# Fitting a minibinder to a hydrogenase chaperone

A phenylalanine on a beta strand offers its aromatic ring to an approaching helix. It belongs to our target, the HypC/HybG/HupF family hydrogenase formation chaperone from Thermus.

Target sequence: MCLAIPGRIVELLDENDHFAVVEVAGVRRKINVDLLKQEGVRPGDWVLIHVGFAMSKVSEEQAQAQLRLLAMLDEEAQAVEEVQGYRFD

Starting minibinder: PEDELLSPAETERLAREFLRRIDSLPNASPEAKRSFRDLVRWMRRSGISRRLFRLFRRALRQYQ

A model of the two together, with the target as the first chain:
């Protein structure tokens, strides 16, 4: 399964709750929440996002742990590029 | 278990059926239809779990 990205629901956009504004790493995106309709979502909830969909709800603790892991992986990728000496755009 | 992927043949059959159904939904906005199609195309390449199949089918039924 591909890596899902955590985000926090900021607001619900639609009377029927098709979409929500979700904050992902400081950027707000419009995410389809239809898969979570029966469970329900509210502003402040953390969700895992894949392919423009909120796939599941998670605790804030789990979301923050996953964000830290993603940040560490990004830092390692940048360090590897510097060691290899490539400077392509 | 419900997290197991369906076979490749079943996945392909269901993906084609879902795309056809999305095109004919009378009560979904063009934006929602686009998001549904994107998810189906990803599932077609990656596989459909039984859980995801049930959730997606339920979501589509809301707009039939």

That ring is target Phe53. The binder's second helix lies against it, while the third meets target Asp34, Leu35 and Gln38. Every structure and binding effect here is a computer's judgment, with nothing measured.

Edits always refer to the binder. Each trial modifies the incumbent, the best design so far, and only improvements carry forward.

## Trial 1

Binder Ser35 hydrogen-bonds to target Asn32 and, like binder Leu39, rests on target Phe53. Binder Asp38 grazes target Val51. Would adopting S35H, D38R and L39F improve our design?

Prediction: No, a setback. No reliable bound arrangement emerges, so contacts cannot tell us which edit is responsible.

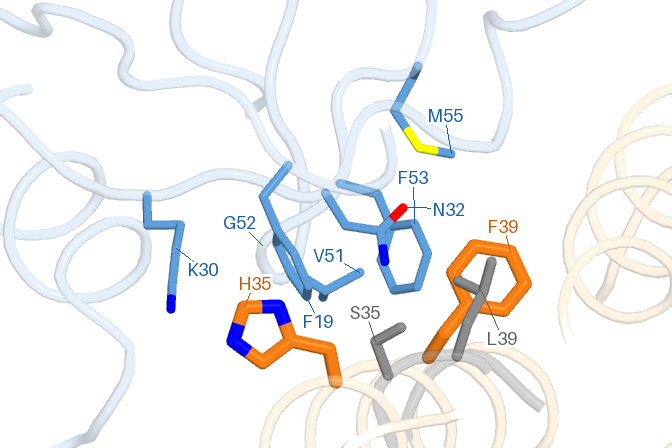
S35H and L39F near target Asn32 and Phe53, with old side chains gray, new ones orange and target residues blue. Only one of the repeated predictions is pictured each time, with dashes for its possible hydrogen bonds; the description keeps to bonds found in a majority of the models.

## Trial 2

Binder Ser35 bonds to target Asn32, while binder Leu55 brushes target Leu35 and binder Ala59 meets target Asp34. How would you describe the impact of S35D, L55F and A59S?

Prediction: Negative, most likely. The binder's placement is uncertain. Aspartate may bring a poorly accommodated charge beside target Phe53.

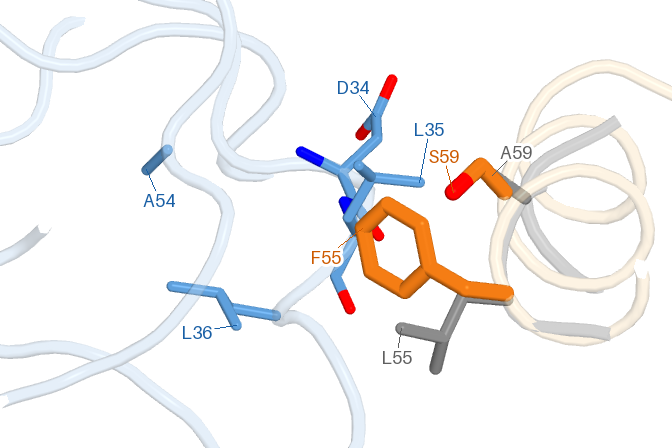
L55F and A59S beside target Asp34 and Leu35.

## Trial 3

Binder Asp38 skims target Val51, and binder Leu39 and Ala59 contact target Phe53 and Asp34, respectively. If D38E, L39F and A59V were made, would binding suffer?

Prediction: Yes, it is expected to suffer. No dependable complex appears. Branched valine may fit the helix and interface less comfortably than alanine.

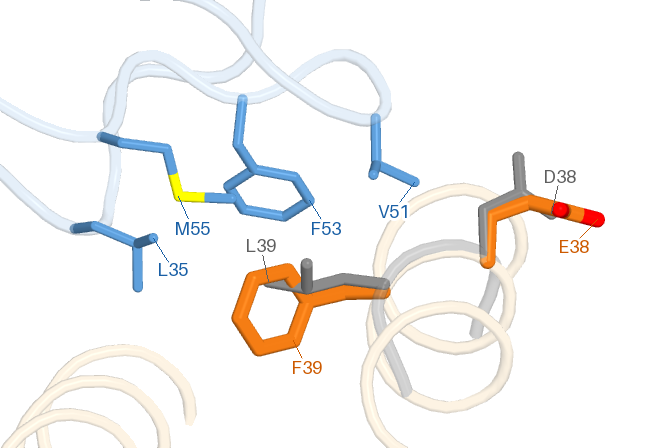
L39F and D38E near target Val51 and Phe53.

## Trial 4

Binder Ala32 touches target Phe19, and binder Tyr63 hydrogen-bonds to target His18 and Asp34. Would swapping the incumbent for the A32P, Y63T variant help?

Prediction: No, a step back. The docking is unresolved. Proline may disturb the second helix, and threonine is probably too short to replace tyrosine's bonds.

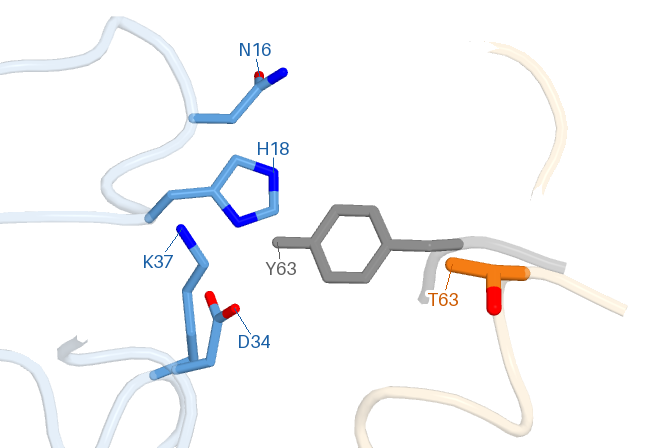
Y63T beside target His18 and Asp34.

## Trial 5

Binder Trp42 hydrogen-bonds to target His50, binder Arg51 grazes target Met55 and Ser56, and binder Tyr63 bridges target His18 and Asp34. What impact would W42E, R51L and Y63A have?

Prediction: Probably negative. No convincing fit is found, plausibly because the binder loses large rings that supply both packing and hydrogen bonds.

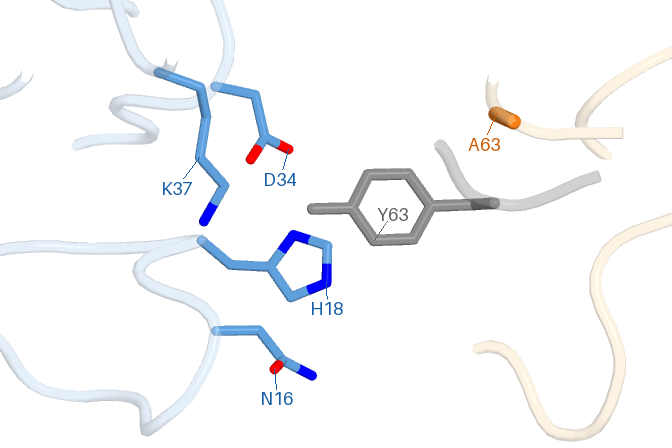
Y63A near target His18 and Asp34.

## Trial 6

Binder Glu31 forms a salt bridge with target Lys30, while binder Ser35 and Ala59 meet target Asn32 and Asp34, respectively. Would binding suffer with E31W, S35T and A59E?

Prediction: Yes, modelled binding weakens. The geometry is uncertain, but the new glutamate could repel target Asp34.

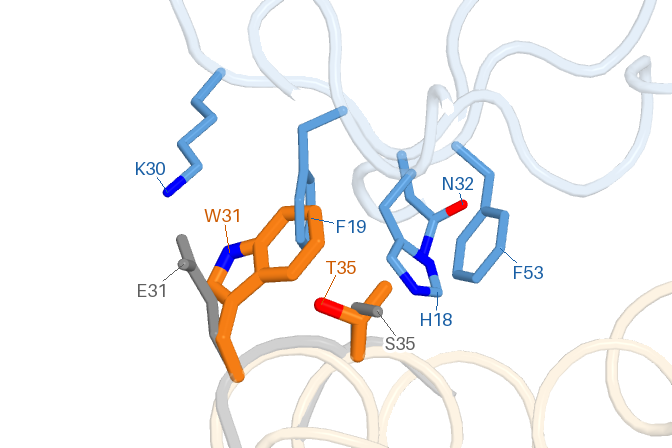
E31W and S35T near target Phe19, Lys30 and Asn32.

## Trial 7

Binder Ala32 rests on target Phe19, binder Asp38 scarcely reaches target Val51, and binder Leu39 meets target Phe53. Would adopting A32M, D38R and L39F improve our design?

Prediction: Yes, an improvement, and all three edits carry forward. The methionine lies against target His18 and Phe19, the arginine against target Val51, and the phenylalanine across target Leu35, Phe53 and Met55. Larger side chains probably cover this mostly nonpolar surface better. D38R and L39F also appear in the unsuccessful first trial, so their company matters.

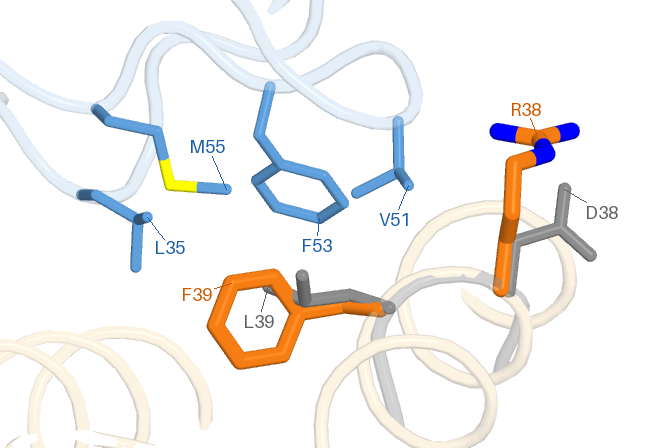
L39F and D38R with target Leu35, Val51, Phe53 and Met55.

## Trial 8

Binder Leu55 contacts target Leu35. Hydrogen bonds link binder Arg58 to target Gln38, and binder Tyr63 to target His18 and Asp34. How would L55F, R58A and Y63P affect binding?

Prediction: Strongly negative, most likely. The binder finds no clear position. Removing those bonding groups may loosen the third helix, which proline could also distort.

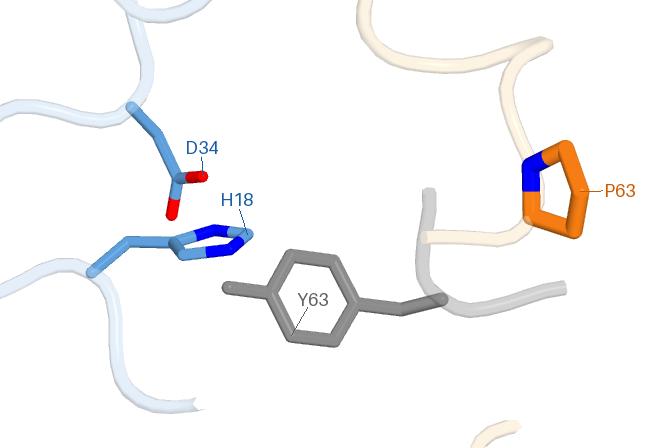
Y63P beside target His18 and Asp34.

## Trial 9

Binder Phe39 spans target Leu35, Phe53 and Met55. Binder Arg51 bonds to target Met55's backbone, and binder Phe56 touches target Leu35. If F39N, R51E and F56Y were made, would binding suffer?

Prediction: Yes, a large loss is expected. No trustworthy complex emerges. Small, polar asparagine is probably a poor cover for this hydrophobic patch.

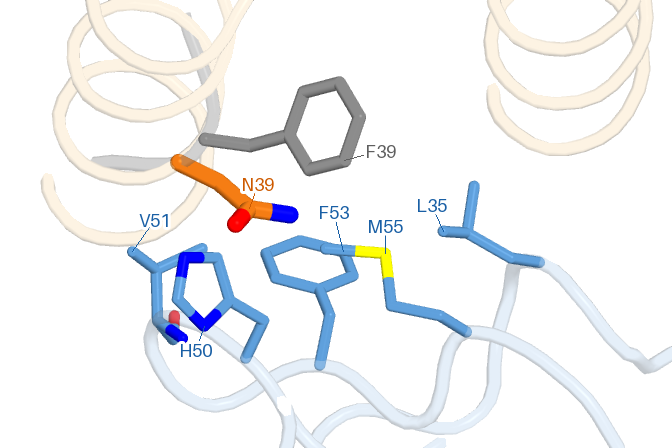
F39N near target Leu35, Phe53 and Met55.

## Trial 10

Binder Glu31 pairs with target Lys30, binder Arg51 bonds to target Met55's backbone, and binder Leu55 meets target Leu35. Would the E31L, R51N, L55Y variant beat the incumbent?

Prediction: No, a major setback. Its placement is unresolved. Asparagine may fall short of the backbone, and tyrosine may crowd the interface.

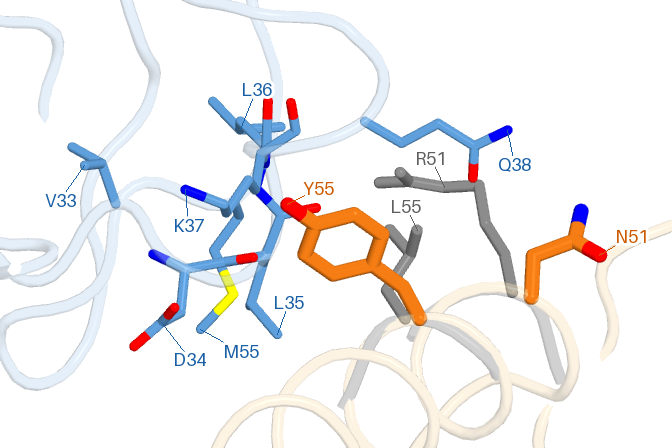
L55Y and R51N near target Leu35 and Met55.

## Trial 11

Binder Ser35 hydrogen-bonds to target Asn32, and binder Phe36 lies against target Asp34 and Phe53. How would you describe the impact of S35H and F36Y?

Prediction: Negligible, most likely, so the incumbent stays. The histidine touches target Asn32, Phe53 and Phe88, and the tyrosine hydrogen-bonds to target Asp34. These gains may be offset by losses: serine's bond disappears, binder Arg38 leaves target Val51, and binder Phe39 leaves target Leu35.

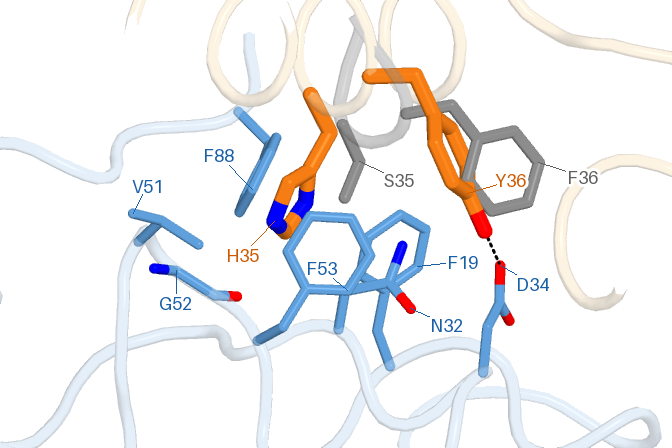
S35H and F36Y with target Asn32, Asp34, Phe53 and Phe88.

## Trial 12

Binder Glu31 pairs with target Lys30 but sits near the like-charged target Asp17. Binder Ser35 bonds to target Asn32. Would binding suffer with E31R and S35H?

Prediction: Yes, computed binding falls sharply. No reliable fit appears, perhaps because both polar links are surrendered without compensation.

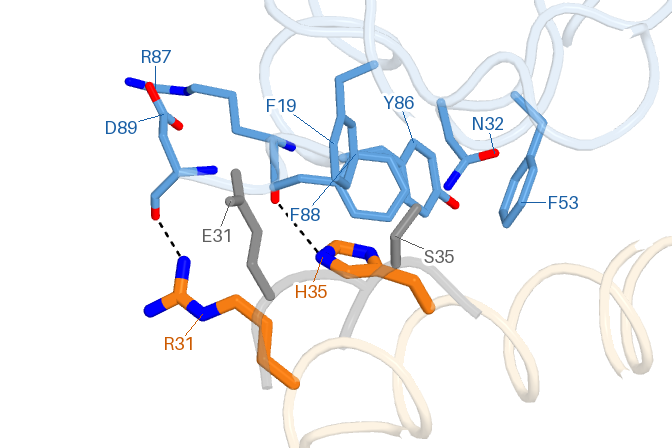
S35H and E31R near target Phe19, Asn32 and Phe88.

## Trial 13

Binder Glu31 holds its salt bridge to target Lys30, and binder Tyr63 its bonds to target His18 and Asp34. Would switching to E31K and Y63R improve our design?

Prediction: No, a severe setback. The bound arrangement is unclear. Arginine could attract the target's aspartate, but probably cannot reproduce the fit of tyrosine's ring and hydroxyl.

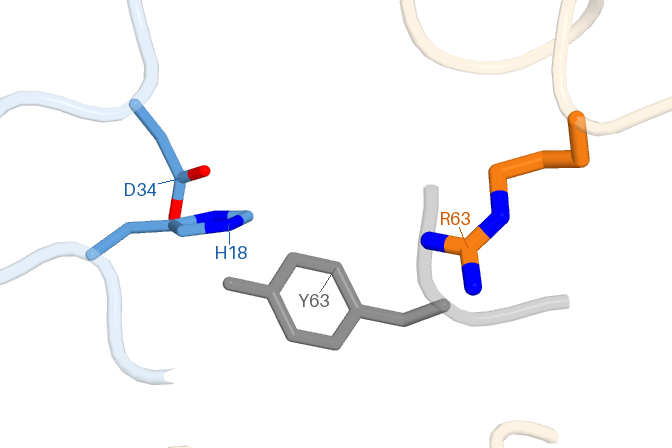
Y63R beside target His18 and Asp34.

## Trial 14

Binder Glu31 lies by target Asp17, Phe19 and Lys30. Binder Phe36 contacts target Asp34 and Phe53, and binder Leu55 contacts target Leu35. What impact would E31R, F36Y and L55M have?

Prediction: Positive, most likely, and all three join the incumbent. The tyrosine keeps the ring's contacts and adds a hydrogen bond to target Asp34. The arginine has no steady partner, and the methionine only brushes target Leu35 and Met55. The new bond and reduced repulsion from target Asp17 may both contribute, though neither is tested alone.

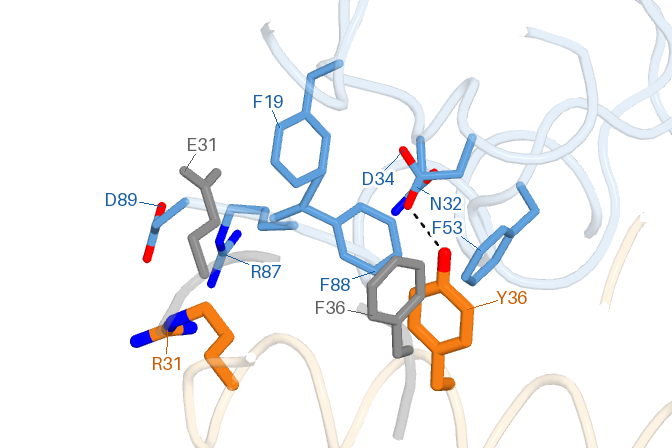
F36Y and E31R near target Phe19, Asp34 and Phe53.

## Trial 15

Binder Tyr36 and Tyr63 both hydrogen-bond to target Asp34, and binder Arg58 to target Gln38. If Y36Q, R58A and Y63I were made, would binding suffer?

Prediction: Yes, it is expected to suffer badly. No credible docking remains. Removing both tyrosines probably dismantles the packing and bonding around the target's aspartate.

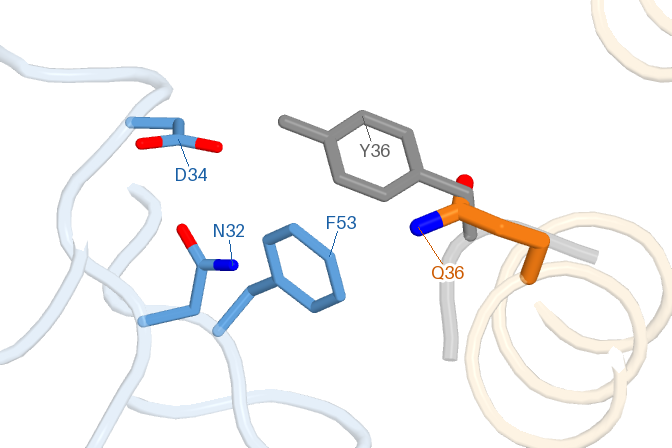
Y36Q beside target Asn32, Asp34 and Phe53.

## Trial 16

Binder Ser35 now only grazes target Phe53, while binder Tyr36 bonds to target Asp34. Would trading the incumbent for the S35H, Y36F variant help?

Prediction: No, a large setback. The histidine touches target Phe88 and bonds to target Arg87's backbone. The phenylalanine keeps target Phe53 but loses target Asp34, suggesting that the missing hydroxyl outweighs the new contacts.

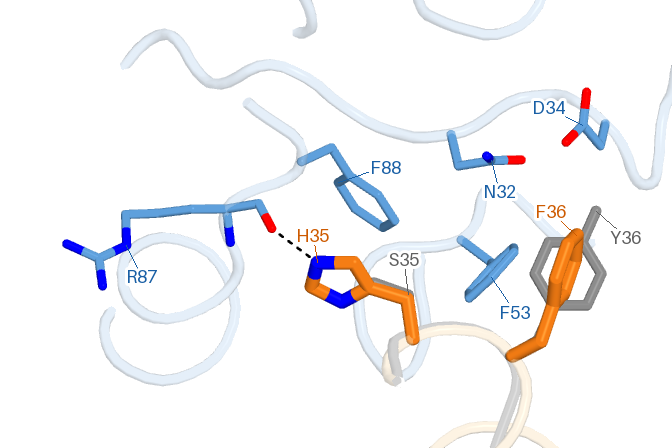
Y36F and S35H with target Asp34, Phe53, Arg87 and Phe88.

## Trial 17

Binder Ser35 still skims target Phe53, and binder Arg58 hydrogen-bonds to target Gln38. How would S35H and R58N affect binding?

Prediction: Positively, most likely, and both edits are kept. The histidine bonds to target Val51's backbone and nestles against target Gly52, Phe53 and Phe88. The asparagine hardly reaches target Gln38. Histidine plausibly fills space that serine leaves empty, with binder Tyr36 perhaps steadying the helix.

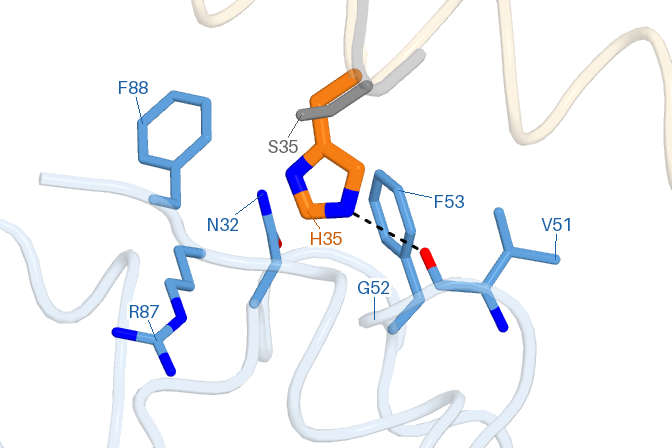
S35H among target Val51, Gly52, Phe53 and Phe88.

## Trial 18

Binder Leu52 meets target Met55, binder Phe56 meets target Leu35, and binder Gln62 hydrogen-bonds to target Lys37. Would binding suffer with L52F, F56H and Q62E?

Prediction: Yes, modelled binding drops steeply. The binder cannot be placed reliably. Disturbed hydrophobic packing may cost more than glutamate could gain beside the target's lysine.

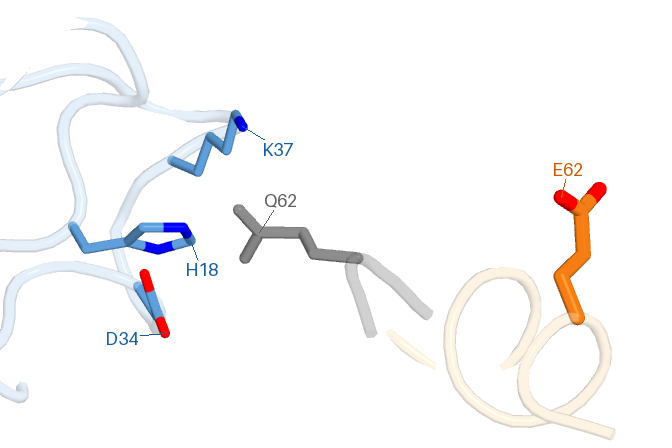
Q62E near target His18, Asp34 and Lys37.

## Trial 19

Binder Arg31 now leans on target Phe88, and binder Arg38 on target Val51 and Tyr86. Would adopting R31E and R38Y improve our design?

Prediction: No, a setback. The glutamate finds no lasting contact, and the tyrosine retains only target Val51. Binder His35 also loses its backbone hydrogen bond. Long, flexible arginines may better accommodate the target's aromatic tail.

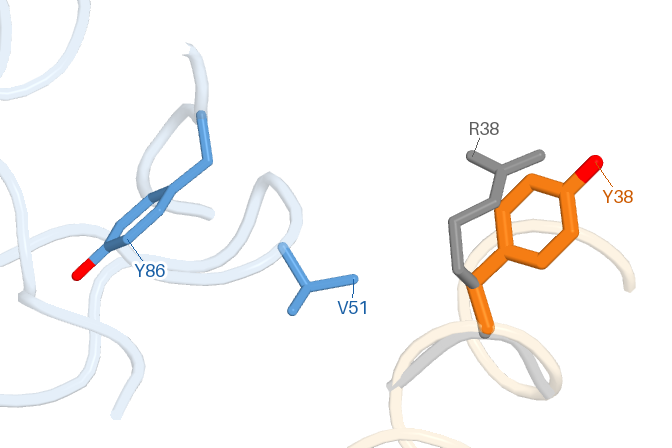
R38Y beside target Val51 and Tyr86.

## What does this target want?

The best design comes from trial 17 and is predicted to bind far better than the start. It carries E31R, A32M, S35H, F36Y, D38R, L39F, L55M and R58N.

Final sequence: PEDELLSPAETERLAREFLRRIDSLPNASPRMKRHYRRFVRWMRRSGISRRLFRMFRNALRQYQ

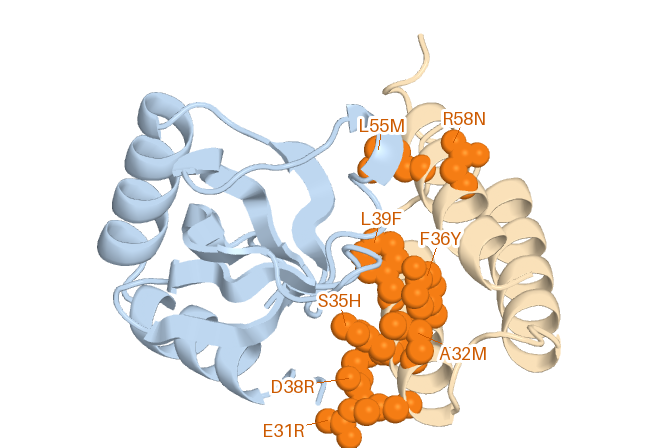
The final complex, with the target pale blue, the binder pale orange and side chains changed from the start as orange spheres.

Because the edits come in groups, these preferences are inferences. The predictions favor broad hydrophobic coverage: binder Phe39 and Trp42 over the patch of target Val51, Phe53 and Met55, binder Met32 against target Phe19 and Phe88, and binder Leu52 and Phe56 supporting from the third helix.

They also favor rings that can hydrogen-bond. Binder Tyr36 and Tyr63 share target Asp34, while binder His35 reaches target Val51's backbone. That histidine holds steady or gains only in variants that also carry Tyr36. At the edge, binder Arg31 and Arg38 appear to suit target Phe88 and Tyr86.

The predictions discourage proline in the contacting helices, anything larger than alanine at binder position 59, and giving up the aromatic side chains at binder positions 36, 39, 42 and 63.